User: The target is dienelactone hydrolase from an Actinomycetes bacterium.

Target sequence: MVDEFILEFTHDRVMDFIFPGLPPTGRPVSLPTVAIVGLKDGRVDYEHIYWDQASALRQIGRLDAPGLPVVGAEASERLRRLVGSRRRRGRRTR

Starting minibinder: LTVTPFIDDDGRVWFRVVDDDDEYERRAKDPLRFPGGQPFYRLPLDDDTSLLANLDGNVMRMYRL

Structure prediction before any mutation:
């Protein structure tokens, strides 16, 4: 199973799960995130979680890469628009 | 909205939630396991929105697509 969502938070404390060893920056973050969920007997067996780490670091001001095509929080906004367009077309439910 | 983790006598993880006029406790379940740090537990807010919170006190908003 693939679970697609947007995570939003402020880097207001140590967050070793995504910014290991970095002190809080106070900056907001918005990230499209994917979880690959394995099920066994109807229960979650494993989860593998993926995101754009370059985008995350840029959003907190810890990636200085001028001229490189690193996206910021606008990736979340674009994903919201894409999903909204699909729902407007009259999606089929399961 | 304020979310405070705690562990009961049986070792179960809970979150105390304070939201404007309401204060309640919600069992922490359905963990999201990142490669590092403490697992996050999901606290549904509405059909499309949840909070994720862990025992380290990290809180995020999760928007379902």
């Amino acid at each position: 199973m693939v679970d697609e969502f947007i995570l939003e938070f402020t880097h207001d404390r140590v967050m070793d799960f995504i910014f290991p060893g970095l002190p809080p920056t106070g900056r907001p973050v918005s990230l499209p995130t994917v979880a690959i969920v394995g099920l066994k007997d109807g229960r979650v067996d494993y989860e593998h979680i993926y995101w754009d780490q370059a985008s995350a670091l840029r959003q907190i001001g810890r990636l200085d890469a001028p001229g490189l095509p690193v996206v910021g929080a606008e990736a979340s906004e674009r994903l919201r628009r894409l999903v909204g367009s699909r729902r407007r077309r009259g999606r089929r439910t399961r | 909205l304020t979310v405070t983790p705690f562990i009961d006598d049986d070792g179960r993880v809970w979150f105390r939630v304070v939201d404007d006029d309401d204060e309640y406790e919600r069992r922490a379940k359905d963990p999201l396991r990142f490669p590092g740090g403490q697992p996050f537990y999901r606290l549904p807010l509405d059909d499309d929105t949840s909070l994720l919170a862990n025992l380290d006190g990290n809180v995020m908003r999760m928007y379902r697509l």

Expert: All structures and binding effects here are computed estimates that still need experimental testing.

User: Tell me whether the binder mutant P35→F + Y63→R gains or loses affinity.

Expert: It gains predicted affinity and becomes the reference, the design that further edits build on. In a binder loop, F35 trades proline's contact with target W51 for target F5, L7 and I49. On the binder's pairing strand, R63 keeps the backbone hydrogen bond to target I6 and adds a salt bridge to target E8, despite the target's positive R80 nearby. Better hydrophobic coverage and charge pairing may both contribute.

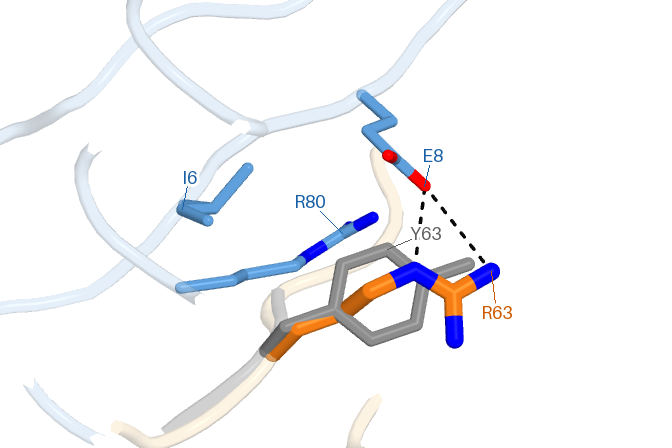
Binder edit Y63→R beside target I6, E8 and R80, with the old side chain gray, the new one orange and target residues blue. Only one of the repeated predictions is pictured each time, with dashes for its possible hydrogen bonds; the text counts only contacts that most of the models share.

User: Does R61→Q + R64→M leave the target bound more firmly than the reference does?

Expert: No, less firmly in the prediction, so the reference stays. Binder Q61 keeps the backbone bond to target E8, and position 64 has no stable contact either way. The cost may be indirect: binder F35 loses target F5, and binder L65 loses a hydrogen bond to target R87.

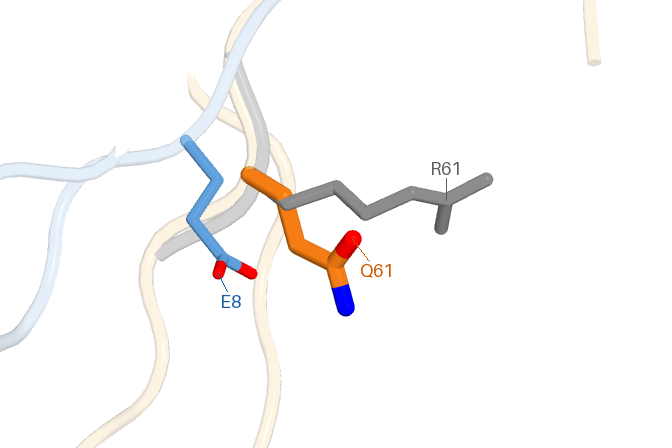
Binder edit R61→Q beside target E8.

User: Does L1→M + F34→L + L65→I improve binding, or is it a liability?

Expert: It improves predicted binding and becomes the reference. Binder L34 rests against target A35, E47 and I49, where F34 offers a backbone bond to E47. Binder I65 keeps leucine's contacts with target E4, F5, I6, L79 and V83 but drops the bond to R87, while binder M1 has no lasting contact. A snugger fit at 34 may outweigh binder R33's lost salt bridges to target D3 and E47.

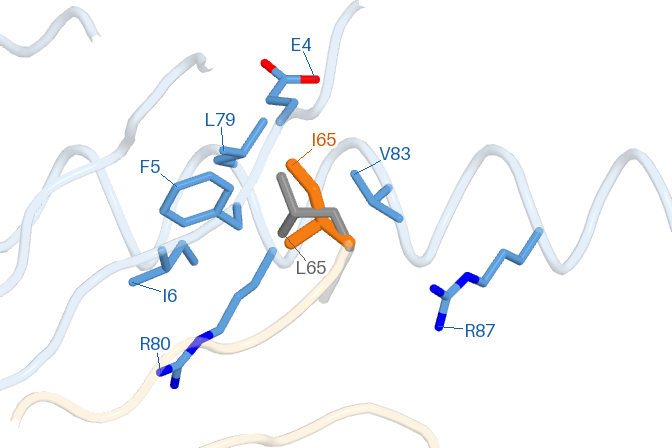
Binder edit L65→I among target E4, F5, I6, L79, V83 and R87.

User: Can F35→Y + R63→K out-bind the reference?

Expert: No, it is predicted to fall far short. The reference's F35 now lies against target F17, I49 and W51, whereas Y35 retains only W51, perhaps because its hydroxyl suits that greasy patch poorly. Binder K63 keeps the backbone bond to target I6 but loses contact with target R80, so either edit could be responsible.

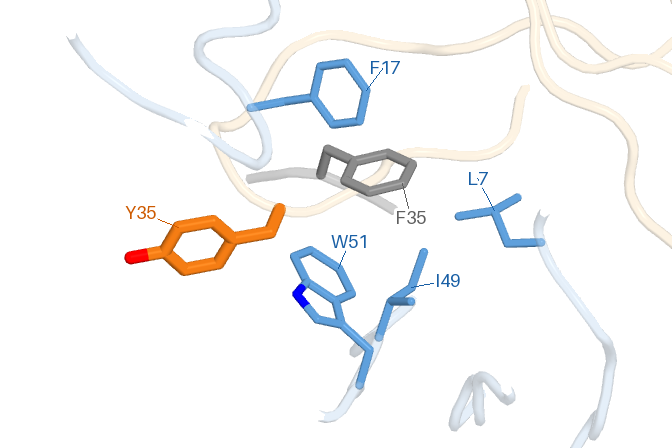
Binder edit F35→Y with target L7, F17, I49 and W51.

User: Does R33→H + Q38→P + M62→K gain or lose affinity?

Expert: It gains computed affinity, and these edits carry forward. Binder K62 touches target F5 as methionine does and adds a salt bridge to target D3, plausibly because lysine offers both a hydrocarbon stem and a charged tip. Binder H33 preserves the backbone bond to target E47, and P38 gives up only a glancing contact with target F17. Binder D56 also gains a hydrogen bond to target R13.

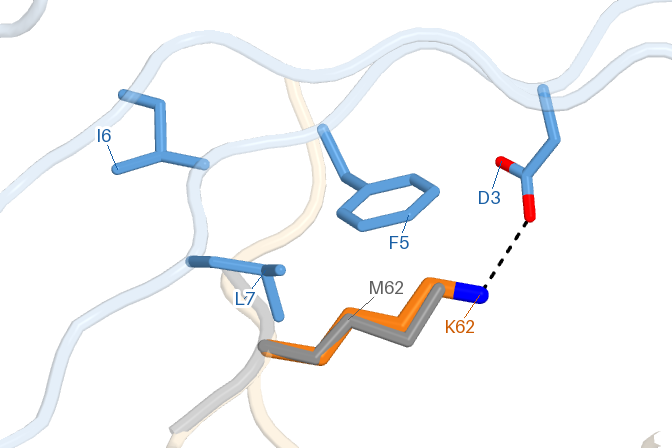
Binder edit M62→K with target D3, F5, I6 and L7.

User: I'm curious whether L34→E + F35→L + L52→F + N58→L holds the target more firmly.

Expert: No, it is expected to bind far less firmly. The mutant cannot be placed reliably on the target, so its contacts are unknown. In the reference, binder L34 and F35 cover target F17, E47, I49 and W51, N58 meets target R13 and F17, and L52 grazes target L7. Placing glutamate near the target's acidic E47 is one possible problem.

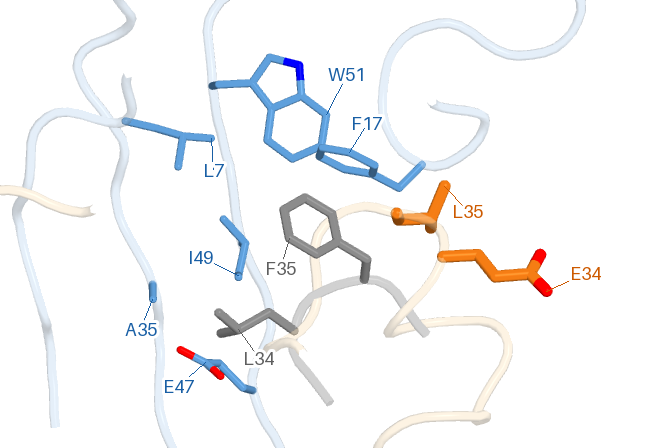
Binder edits F35→L + L34→E with target F17, A35, E47, I49 and W51.

User: Is F35→N + K62→M + I65→L an improvement or a liability?

Expert: It's a large predicted liability. Binder N35 hydrogen-bonds to the backbone of target I49, which probably cannot replace the ring's hydrophobic contacts. Binder M62 forfeits the salt bridge to target D3, although binder R64 picks one up. Binder L65 touches the same residues as isoleucine.

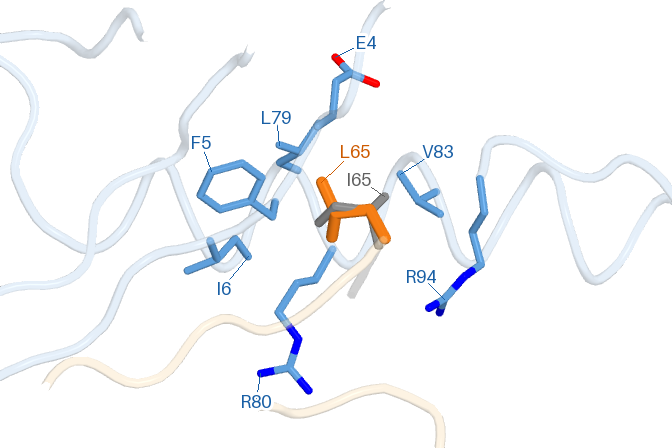
Binder edit I65→L among target E4, F5, I6, L79 and V83.

User: Can F40→P + K62→F + R63→Y out-bind the reference?

Expert: No, its computed binding falls far short. No trustworthy arrangement of the complex emerges, leaving the cause uncertain. The edits remove the binder's F40 ring, which meets target F17, the K62 charge that pairs with target D3, and the arginine beside target E8.

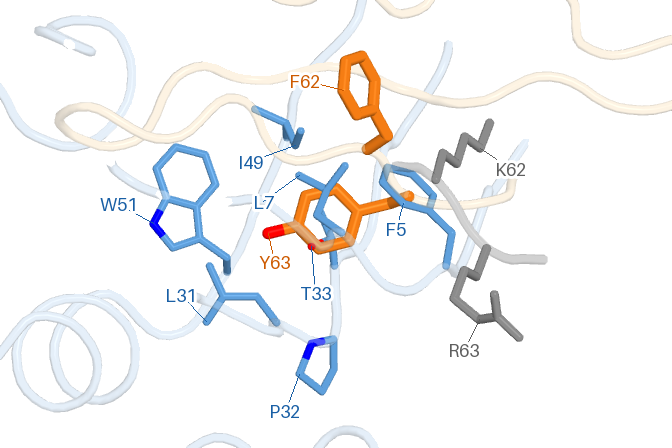
Binder edits K62→F + R63→Y overlaid on the reference's pose, with target F5, L7, I49 and W51.

User: Tell me whether L34→Y + F35→R + R63→E gains or loses affinity.

Expert: It loses a great deal of predicted affinity. Binder R35 leaves the hydrophobic patch and only brushes target H48, while Y34 keeps target I49 but loses E47. Binder E63 forms a salt bridge with target R80, yet sits near the negative target E8. Either charge at 63 therefore meets a like charge, and the uncovered patch may be the greater cost.

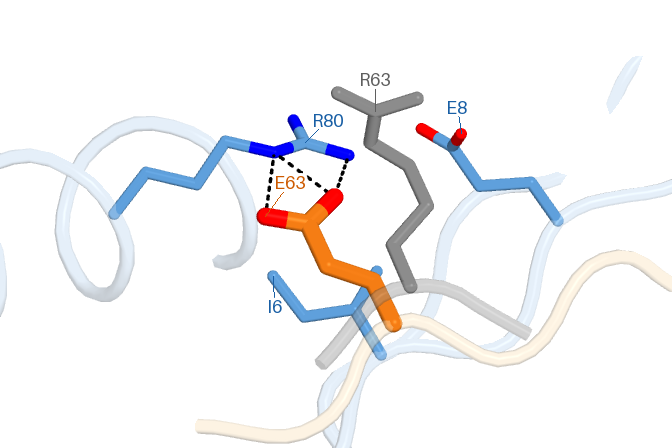
Binder edit R63→E beside target I6, E8 and R80.

User: Does F40→S + R61→N leave the target bound more firmly?

Expert: No, far less firmly by prediction, and the modelled placement is too uncertain to give new contacts. Serine is probably too small and polar to replace binder F40 against target F17. Asparagine could keep binder R61's backbone bond to target E8, but has less side chain to lay against it.

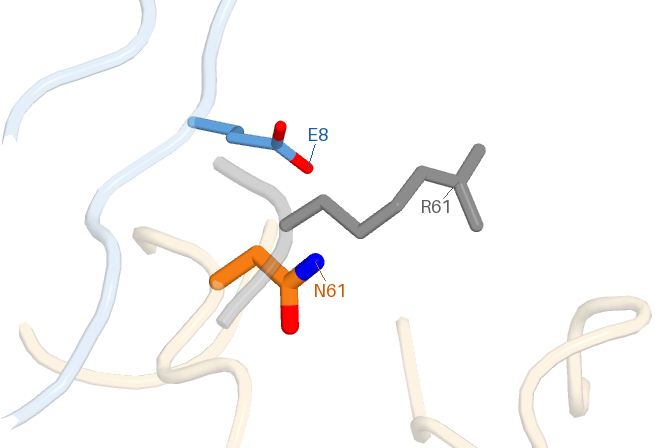
Binder edit R61→N beside target E8.

User: Does L32→V + F35→W + I65→R improve binding, or is it a liability?

Expert: It's a major liability in the model. Binder R65 abandons target E4, F5, I6 and L79, lying against V83 and R87 near the target's positive R86. Binder W35 touches target H48 and I49 but misses F17 and W51, suggesting that a bigger ring fits less well. Binder position 32 only skims target E47 either way.

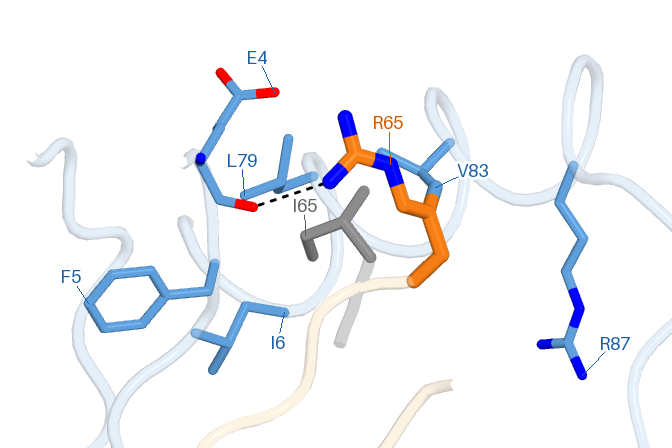
Binder edit I65→R with target E4, F5, I6, L79, V83 and R87.

User: Can R12→E + E23→V + R26→Y + N58→D out-bind the reference?

Expert: Yes, it is predicted to, and it becomes the reference. Binder D58 turns asparagine's contact with target R13 into a salt bridge and stays against target F17, though binder G57 loses its hydrogen bond to R13. The charge pair is a plausible explanation, but the other edits, which make no persistent target contact, could act through the fold or overall charge.

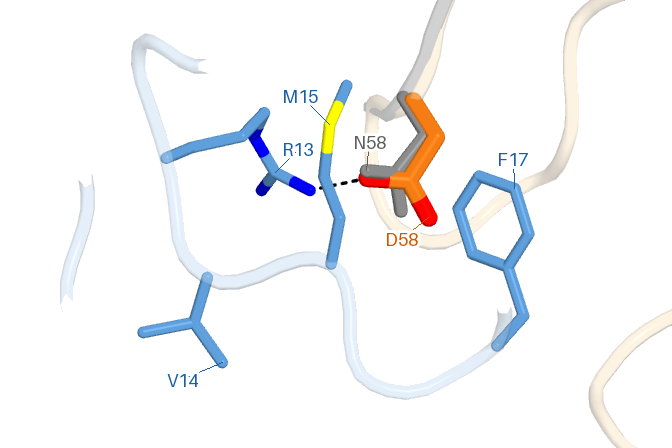
Binder edit N58→D with target R13, V14, M15 and F17.

User: Does L34→A + F40→Y + D58→N + I65→P gain or lose affinity?

Expert: It loses heavily in computed affinity. Binder N58 gives up the salt bridge to target R13, Y40 scarcely reaches target F17, and P65 loses target F5, I6 and a hydrogen bond to R87. Binder A34 keeps its partners, but neighbouring F35 loses target W51. These losses may add up.

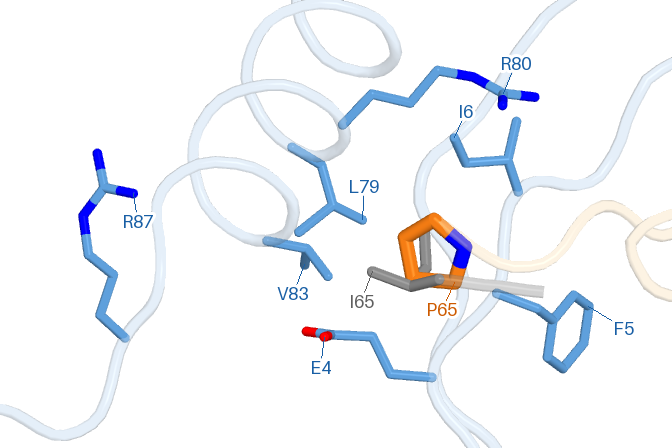
Binder edit I65→P among target E4, F5, I6, L79, V83 and R87.

User: I'm curious whether F35→M + D48→L + R63→E holds the target more firmly.

Expert: No, the predicted hold is far weaker, with no dependable structure to explain why. The edits remove the binder's F35 ring and the charges that pair binder D48 with target R91 and binder R63 with target E8. Any of those could matter.

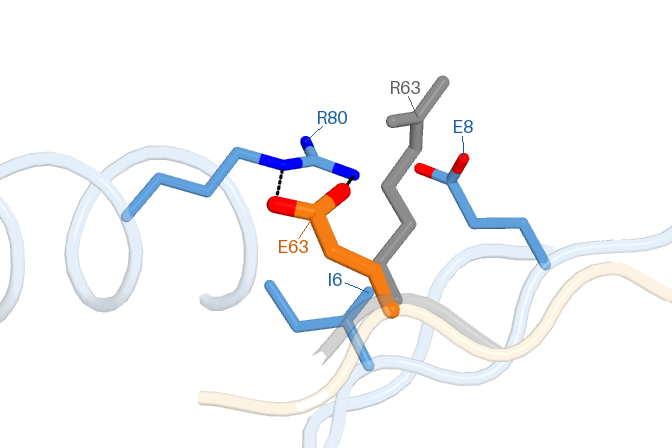
Binder edit R63→E with target I6, E8 and R80.

User: Is F40→M + R61→H + R64→K an improvement or a liability?

Expert: It's a severe predicted liability. Binder M40 loses phenylalanine's contact with target F17. Binder H61 preserves the interactions with target E8, and K64 sheds only faint contacts with target R87 and R91. The missing ring is the likeliest cause, though it is not tested alone.

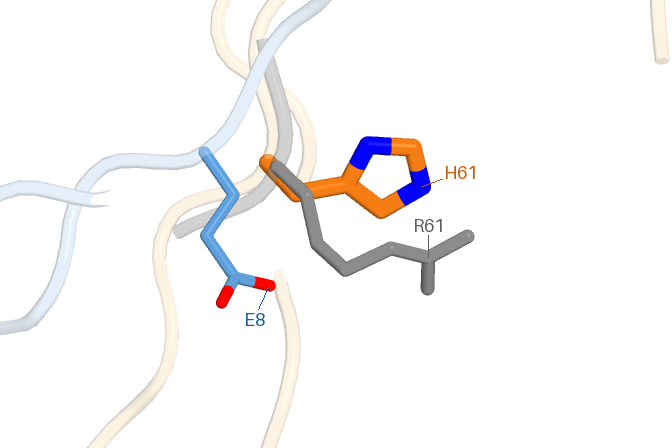
Binder edit R61→H beside target E8.

User: Can H33→F + F35→N + K62→M out-bind the reference?

Expert: No, it falls far short in the prediction. Binder F33 loses the backbone bond to target E47, N35 keeps target W51 but loses F17 and I49, and M62 lacks the salt bridge to target D3. Binder L34 reaches target F17, apparently without making up the difference.

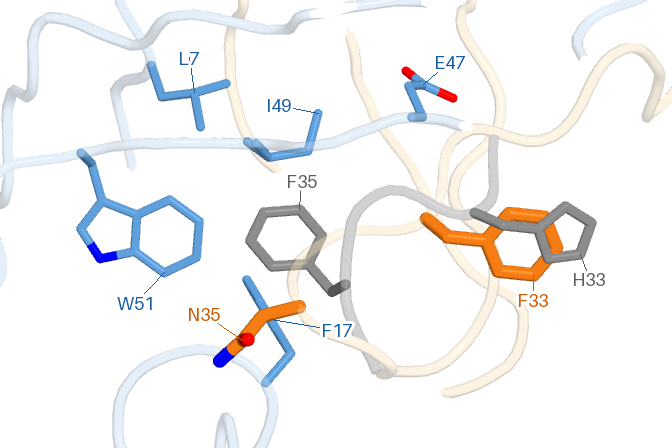
Binder edits F35→N + H33→F with target L7, F17, E47, I49 and W51.

User: Which design is best overall, and what does this target want from a binder?

Expert: The best is the reference formed by R12→E + E23→V + R26→Y + N58→D, which also carries the earlier retained edits. It is predicted to bind far better than the starting design, with a confidently modelled interface.

Final sequence: MTVTPFIDDDGEVWFRVVDDDDVYEYRAKDPLHLFGGPPFYRLPLDDDTSLLANLDGDVMRKRRI

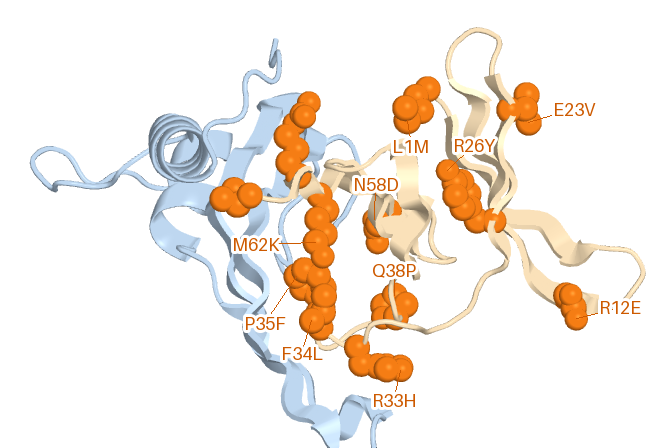
The whole final complex, with the target pale blue, the binder pale orange and side chains that differ from the start as orange spheres.

The predictions favor a binder strand whose backbone, at positions 61 and 63, pairs with target E8 and I6, surrounded by well-fitted hydrophobic side chains. These are phenylalanine at 35 for target F17, I49 and W51, phenylalanine at 40 for target F17, and leucine at 34 for target E47 and I49. A branched aliphatic residue at 65 fits between the target's strand and its helical L79 and V83. Binder M60, never varied, covers target L7, F9 and F17.

Around that core, they favor complementary charges: aspartate at 58 for target R13, aspartate at 48 for target R91, lysine at 62 for target D3, and arginine at 63 for target E8. Arginine is also best kept at 61.

Because every mutant combines edits, these individual preferences are inferences. The predictions argue most consistently against replacing binder F35 or F40, even with another aromatic residue. They also disfavor glutamate at 63, arginine or proline at 65, and removing the charges at 58 and 62.